The binder covered a surface made largely of loops on a histidine phosphatase family protein from Pseudonocardia sp. This surface combined an exposed tryptophan and proline, a cluster of basic side chains, and a neighbouring patch of aromatic and acidic residues.

Target sequence: MAHRLLLLRHAKSCWDDPALADHDRPLAKRGRRAAEGVGEHLRDAGLRPGLVICSPSRRTRETLELLSLDGPEVRLEDAVYEASERDLTGVVRGLPEAVESVLLIGHNPAMGDLAARLCGQDRTEAAGRLREKFPTGALAVFETDKTWRDLEPSGTRLVSFRTPRNPDG

Starting sequence of the 79-residue minibinder: QSEIEELFEKFLDKLYKKKPKYKDDKKFQKIFEKILKKVEKEYKKFKKDKKLGKKKRRKTKRKIRFYSSRFDDEFDDGE

This is the structural model for those sequences.
Amino acid sequence: MAHRLLLLRHAKSCWDDPALADHDRPLAKRGRRAAEGVGEHLRDAGLRPGLVICSPSRRTRETLELLSLDGPEVRLEDAVYEASERDLTGVVRGLPEAVESVLLIGHNPAMGDLAARLCGQDRTEAAGRLREKFPTGALAVFETDKTWRDLEPSGTRLVSFRTPRNPDG
Amino acid sequence: QSEIEELFEKFLDKLYKKKPKYKDDKKFQKIFEKILKKVEKEYKKFKKDKKLGKKKRRKTKRKIRFYSSRFDDEFDDGE
Repeated sequence: MAHRLLLLRHAKSCWDDPALADHDRPLAKRGRRAAEGVGEHLRDAGLRPGLVICSPSRRTRETLELLSLDGPEVRLEDAVYEASERDLTGVVRGLPEAVESVLLIGHNPAMGDLAARLCGQDRTEAAGRLREKFPTGALAVFETDKTWRDLEPSGTRLVSFRTPRNPDG
Repeated sequence: QSEIEELFEKFLDKLYKKKPKYKDDKKFQKIFEKILKKVEKEYKKFKKDKKLGKKKRRKTKRKIRFYSSRFDDEFDDGE
């Protein structure tokens, strides 16, 4: 049973209102356009997650909204906000095995750390770019032959890495 | 000068090498101060919790890394 894990760092946000708490910061105008672009990419690529796990912060929720996904179950997970890579791995490893494809929307450094770890020894150009930087709006698509419970770099491969600068991958 | 201020000065030195325009940017300076205050608050807890176990210290370190990364939410070149 193959599983697909999509890792998305929220789109570019702003600090225009310095009175807002971090949790409440919105997307920037350019971030909103980038999020719409990620949504179009997911549809064009046939990437239709059945489950979305999203940090409850405003910027991650706004990113999700602008993807304009049709049909997934959505879980707002407190554990994704202020997470470490280890916390994110734990969330994914706890998923029911019947979930075939999941989109995780979260924050750096944990998102970049998880993505880099799952690349393992991958020496492709995409893996190199991913290790160098996991920017706002980045989407990494992984496929694994392991169960969610046993998710690890071995048996997991980077299918694509898309960023706002390189939207075609 | 606190240990956190020294860490952030090193961070700023690296950032200004890459993106010198931020050195005189008042919006950036305001955001930096807000992030620094948040990190200093967590570091104060870290010092206060010296007697506590490894688990509590790791949680505080994680928060320091999290808030330090908030610069990239607006100022990265992911566009």

All structures and binding outcomes described here were predicted by computation, and none was measured. Initially, binder helix 2 lay against target W15 and P18, while helix 3 ran from the patch around target E82 to the basic cluster of R9, R25 and R59, ending in an acidic tail. Each mutant was built on and compared with the current lead, the best design up to that point.

## Mutant 1: R62Y, E74T

Binder R62 had formed a salt bridge with target D87, and binder E74 had lain against target C14 and W15, near the like-charged D16. Computed binding was essentially unchanged, and neither mutation was kept. Y62 hydrogen-bonded to the target backbone at A83 and A110, and T74 to target S13 and W15, so the new bonds may have offset those lost.

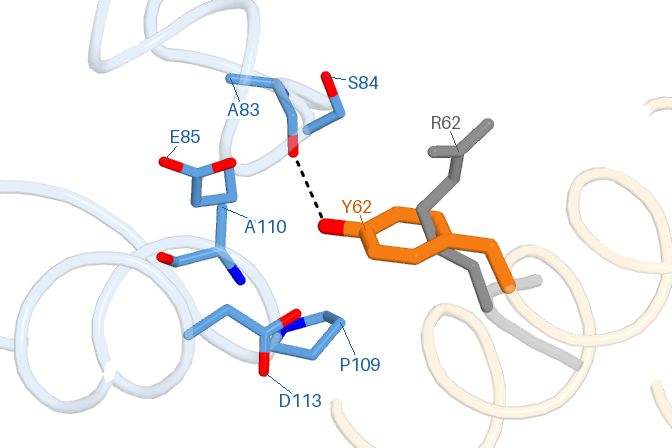
R62Y near target A83, S84 and P109, with the old binder laid onto the new pose (old side chain gray, new one orange, target residues blue). In every panel, a dashed line is a polar contact in that particular model; some don't hold up in repeat predictions, and the text doesn't count them.

## Mutant 2: K63R, R70Y

In the starting binder, K63 paired with target E82, and R70 hydrogen-bonded to the backbone of target N108. The mutant underperformed in silico and was dropped. It could not be placed reliably on the target, so no contacts were available to explain the decline.

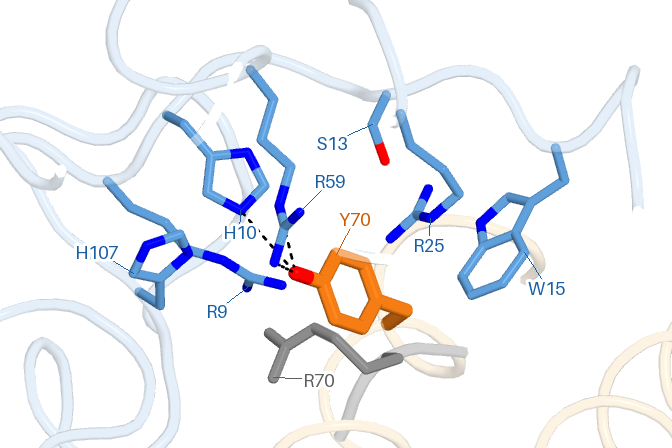
R70Y among target R9, W15, R25 and R59.

## Mutant 3: I31L, F66Y

Binder I31 had rested on target W15, and binder F66 on target Y81, E82 and H107. Although both mutations were conservative, the mutant ranked far lower. Its binding geometry was uncertain, leaving open whether the altered branching or the added hydroxyl was responsible.

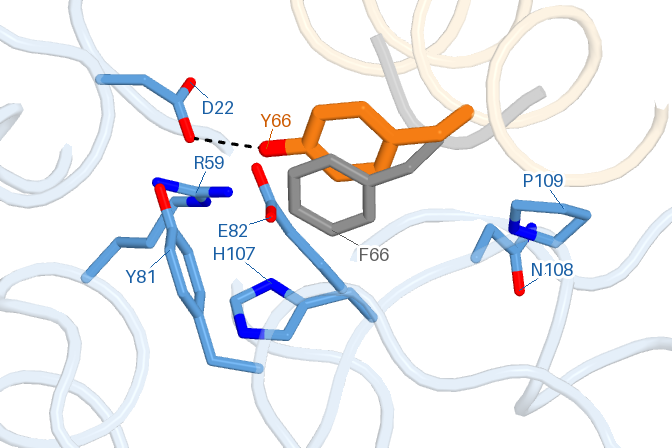
F66Y beside target Y81, E82 and H107.

## Mutant 4: K41E, F66W, R70L, D77E

Binder K41 had no stable partner and D77 only grazed target R165, whereas binder F66 and R70 engaged the target's Y81 patch and N108 backbone, respectively. The prediction put this mutant level with the current lead, which was retained. W66 kept the phenylalanine's partners, L70 moved onto target W15, E77 touched target K12, and E41 stayed free. Gains and losses may have cancelled.

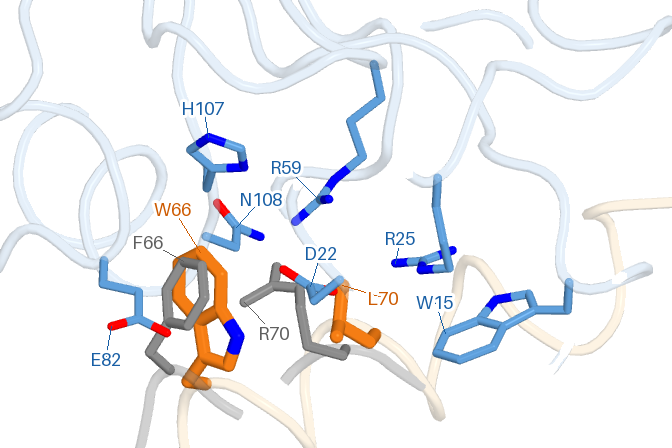
F66W and R70L with target W15, E82, H107 and N108.

## Mutant 5: R65Q, D73P

Binder R65 had formed a salt bridge with target D113, and binder D73 with target R9, R25 and R59. Computed binding went down sharply, and no dependable pose emerged. Both mutations removed a complementary charge, and proline, which lacks a backbone amide hydrogen, may also have distorted helix 3.

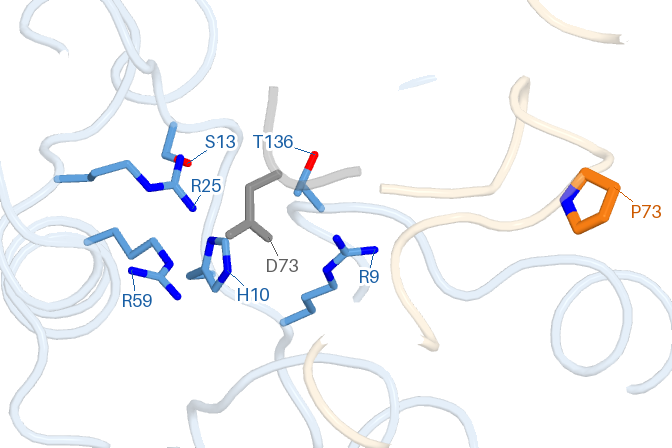
D73P near target R9, R25 and R59, with the mutant laid onto the earlier design's pose.

## Mutant 6: F66W, G78D

Binder F66 had sat against target Y81, E82 and H107, while G78 in the tail only brushed the target around P135 and R165. This pair came out ahead in the prediction, and the mutant became the current lead. W66 covered the same residues with a larger ring, and D78 formed salt bridges with target K12 and R30. Fuller packing, better charge pairing or both could have contributed.

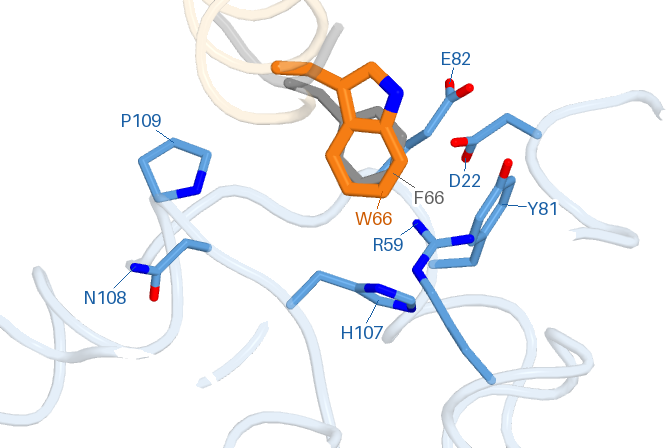
F66W with target Y81, E82, H107 and P109.

## Mutant 7: R65M, S69T, D76S, D78N

Binder R65, D76 and D78 had all made salt bridges, the first with target D113 and both aspartates with target K12, while binder S69 touched target N108. Together the mutations were expected to reduce affinity. M65 and S76 largely disengaged, T69 added target P109, and N78 shifted to target P135 and T136. Lost charge pairing was a plausible cause.

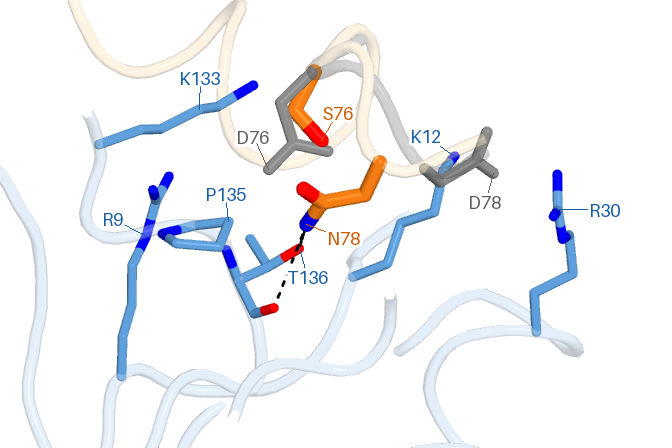
D78N and D76S near target K12, R30 and T136.

## Mutant 8: S69Y, R70K

Binder S69 and R70 had both contacted target N108, the arginine through a hydrogen bond to its backbone. The mutant ranked lower than the current lead. Y69 reached target P109 and K70 paired with target D22, but the bond to N108 disappeared and binder W66 lost target H107. Keeping the positive charge was evidently not enough to preserve the arginine's contacts.

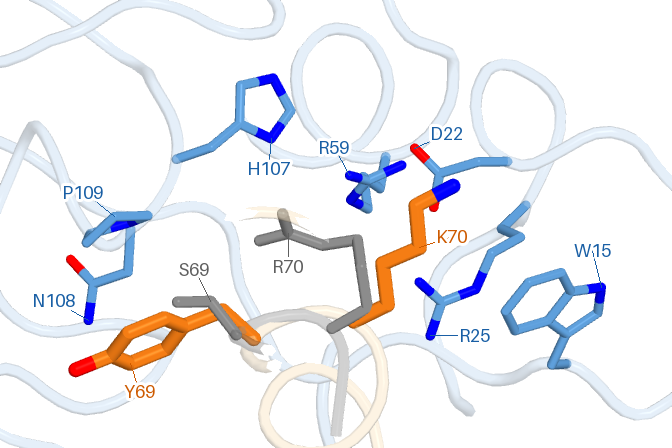
R70K and S69Y among target W15, D22, N108 and P109.

## Mutant 9: R62I, W66N

Binder R62 had paired with target D87, and binder W66 had spanned target Y81, E82 and H107. With both replaced, computed binding went down. I62 retained only contact with target S84, and N66 hydrogen-bonded to the target backbone at E82 and A83. These bonds apparently did not make up for the lost ring and salt bridge.

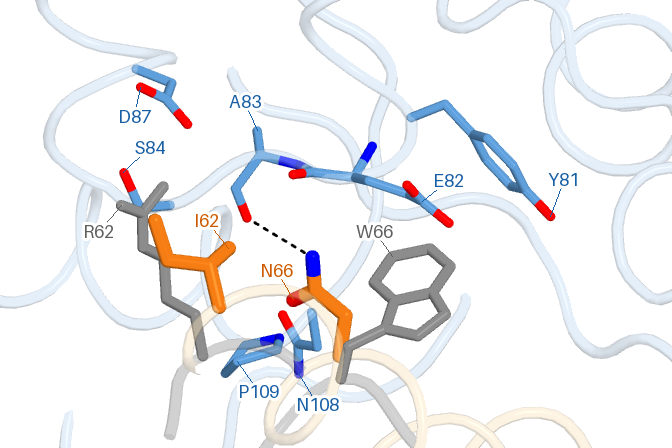
W66N and R62I beside target Y81, E82, S84 and D87.

## Mutant 10: K34F, W66Y, S69V, D78Q

Binder K34 had contacted target W15 and P18, W66 the target's Y81 patch, S69 target N108, and D78 target K12 and R30. The mutant came out far behind in the prediction. F34 moved to target A19, Y66 lost target Y81 and H107, V69 stayed on target N108, and Q78 formed no salt bridges. Simultaneous losses at several sites probably accounted for the large drop.

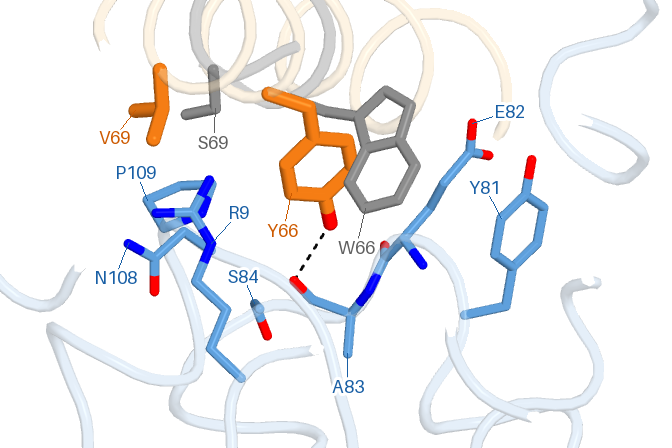
W66Y and S69V near target Y81, E82, N108 and P109.

## Mutant 11: K27E, R65N, D76G, D78H

All four binder residues had formed salt bridges: K27 with target D16, R65 with target D113, and D76 and D78 with target K12. The combination underperformed in silico. E27 now faced a like charge, N65 and H78 made only glancing contact, and G76 bonded through its backbone to target K133. Poorer charge complementarity was the likely reason.

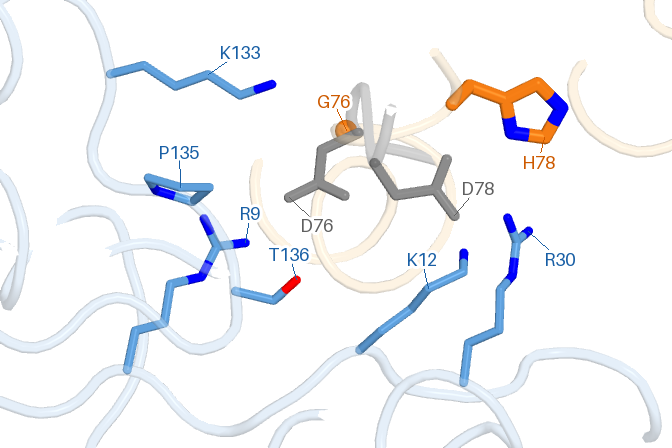
D76G and D78H with target K12, R30 and K133.

## Mutant 12: R70E, D78Y

Binder R70 had bonded to target N108 despite lying near three target arginines, and binder D78 had paired with target K12 and R30. The mutations were expected to reduce affinity. Even so, E70 formed salt bridges with target R25 and R59, and Y78 packed broadly around target K12 and R30. The loss of the N108 bond, repulsion from target D22, or binder D73's separation from target H10 may have outweighed these gains.

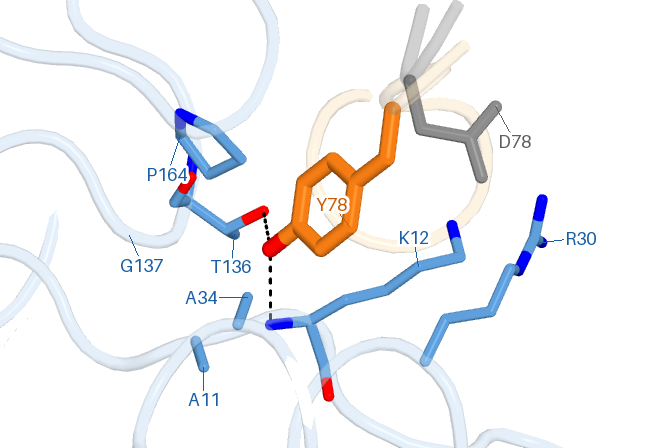
D78Y among target K12, R30, T136 and P164.

## Mutant 13: D78S, E79M

The binder's last two residues had both formed salt bridges with target R30, and D78 also with target K12. The mutant ranked about the same, so the current lead stood. S78 hardly engaged the target, and M79 settled against target P164. These terminal salt bridges therefore seemed dispensable, or replaceable by nonpolar contact.

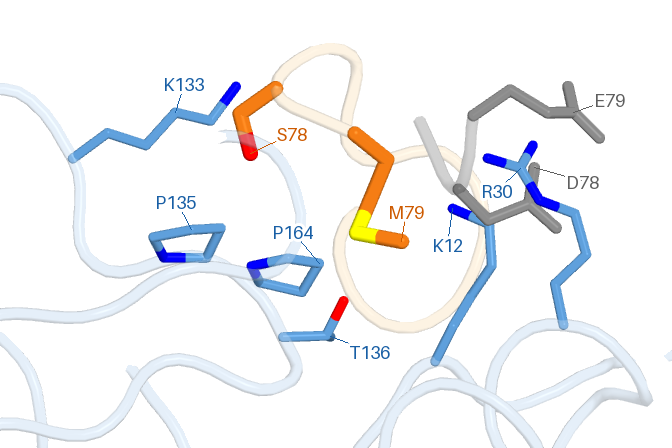
D78S and E79M near target K12, R30 and P164, with the old binder laid onto the new pose.

## Mutant 14: K27R, S69T

Binder K27 had paired with target D16, and binder S69 had touched target N108. Computed binding barely moved, and the mutations were not carried forward. R27 kept the salt bridge and added target W15, while T69 added target P109. Each preserved the original chemistry, which probably explained the tolerance.

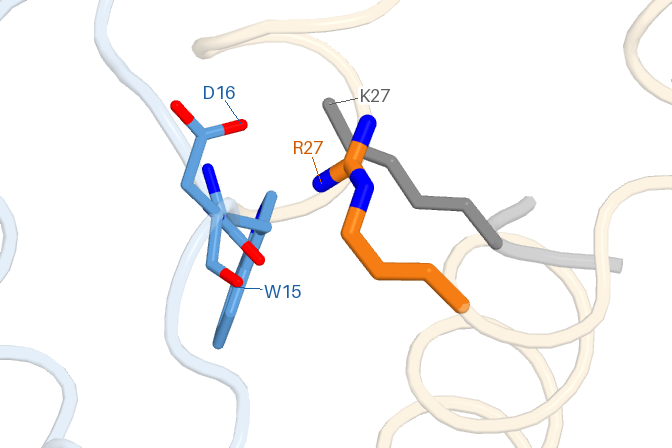
K27R beside target W15 and D16.

## Mutant 15: I31V, R70V

Binder I31 had leaned on target W15, and binder R70 had reached the backbone of target N108. The double valine mutant came out behind in the prediction. Both valines touched target W15, but V70 could not supply the arginine's hydrogen bond. Valine's weak preference for helices may have added to the cost.

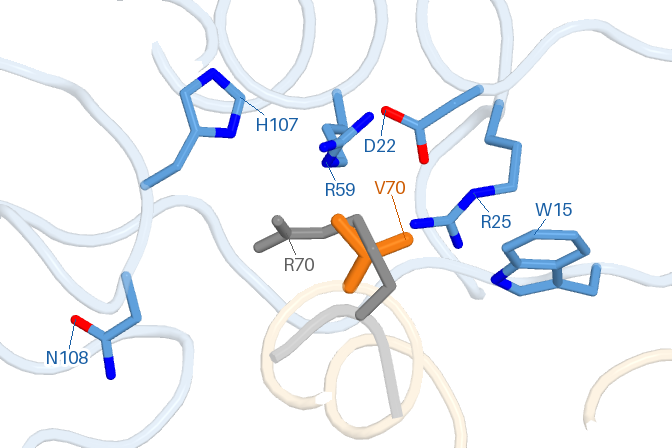
R70V with target W15, D22, R25 and N108.

## Mutant 16: F32A, E74A, D77E, E79D

Binder F32 had no stable target contact, and E74 lay near the like-charged target D16. In the tail, D77 paired with target R165 and E79 with target R30. The mutant ranked far higher and became the current lead.

A74 rested on target W15 without the charge conflict, and D79 packed against target P135 and T136, hydrogen-bonding to the latter. E77 made a backbone hydrogen bond to target R165, and A32 remained off the interface. Relieved repulsion and a reseated tail were plausible contributors, although no mutation was tested alone and removing the charge of E74 had brought no net gain in mutant 1.

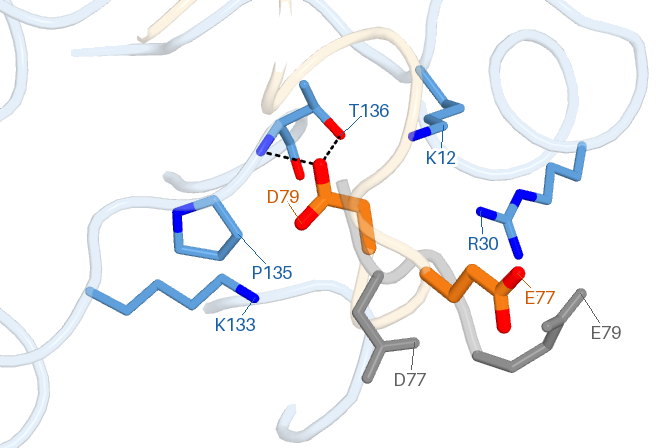
E79D and D77E near target K133, P135 and T136, with the old binder laid onto the new pose.

## Mutant 17: K19M, K30I

Binder K19, in helix 1, had no lasting contact with the target, while K30, in helix 2, lay on target P18. The mutations were expected to enhance affinity, and both entered the current lead. M19 stayed off the interface, and I30 kept the same partner. A nonpolar side chain may have suited the proline ring better, but no new contact explained the gain.

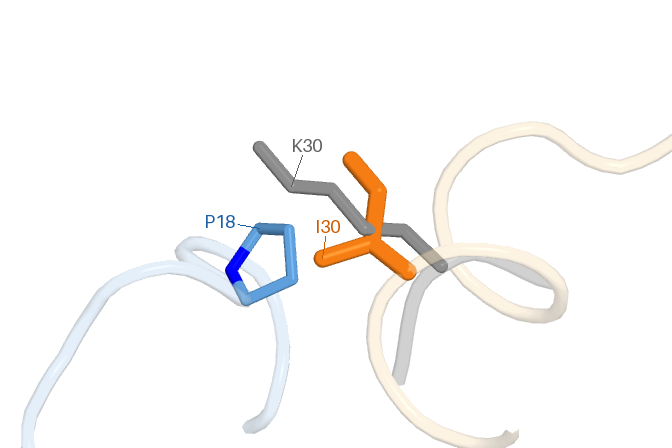
K30I beside target P18.

## Mutant 18: R58E, R65M, R70S, D79T

Binder R58 had sat near the like-charged target R86, R65 had paired with target D113, R70 had bonded to target N108, and D79 had engaged target R9 and T136. Computed binding went down, and the mutant was set aside. E58 made no stable contact, M65 kept only target P109, S70 touched target W15, and T79 held target T136 but not R9. The lost salt bridges and hydrogen bonds probably outweighed any relief of repulsion.

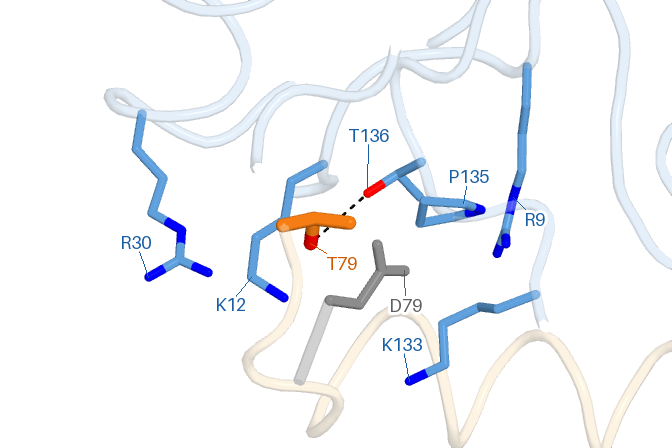
D79T among target R9, K12, P135 and T136.

## The final design and what the target favored

Mutant 17 was the best design overall and ranked far higher than the start, with a confidently predicted interface. It carried K19M, K30I, F32A, F66W, E74A, D77E, G78D and E79D.

Final sequence: QSEIEELFEKFLDKLYKKMPKYKDDKKFQIIAEKILKKVEKEYKKFKKDKKLGKKKRRKTKRKIRWYSSRFDDAFDEDD

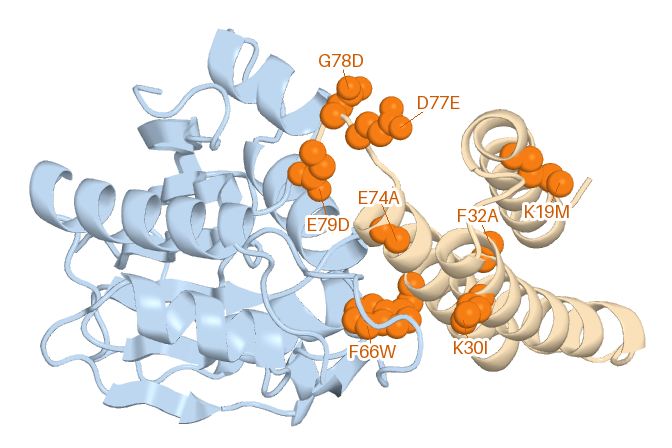
The final complex, with the target pale blue, the binder pale orange and side chains that differ from the start shown as orange spheres.

Because mutations always came in groups, preferences at single positions remained inferences. The predictions favored nonpolar side chains at binder positions 30, 31 and 74 against target W15 and P18, with a basic residue at binder position 27 facing target D16. Along helix 3, they favored tryptophan at 66 against target Y81, E82 and H107, arginine at 65 for target D113, and arginine at 70 for the backbone of target N108. Aspartates at binder positions 73, 76 and 79 complemented target R9 and K133, with the last also bonding to target T136.

The changes to avoid, judging by the mutants that ranked lower, included tyrosine or asparagine at binder position 66, proline at 73, and loss of charge at 65 or 76. Replacing binder R70 never accompanied a predicted gain, despite the positive charges around it.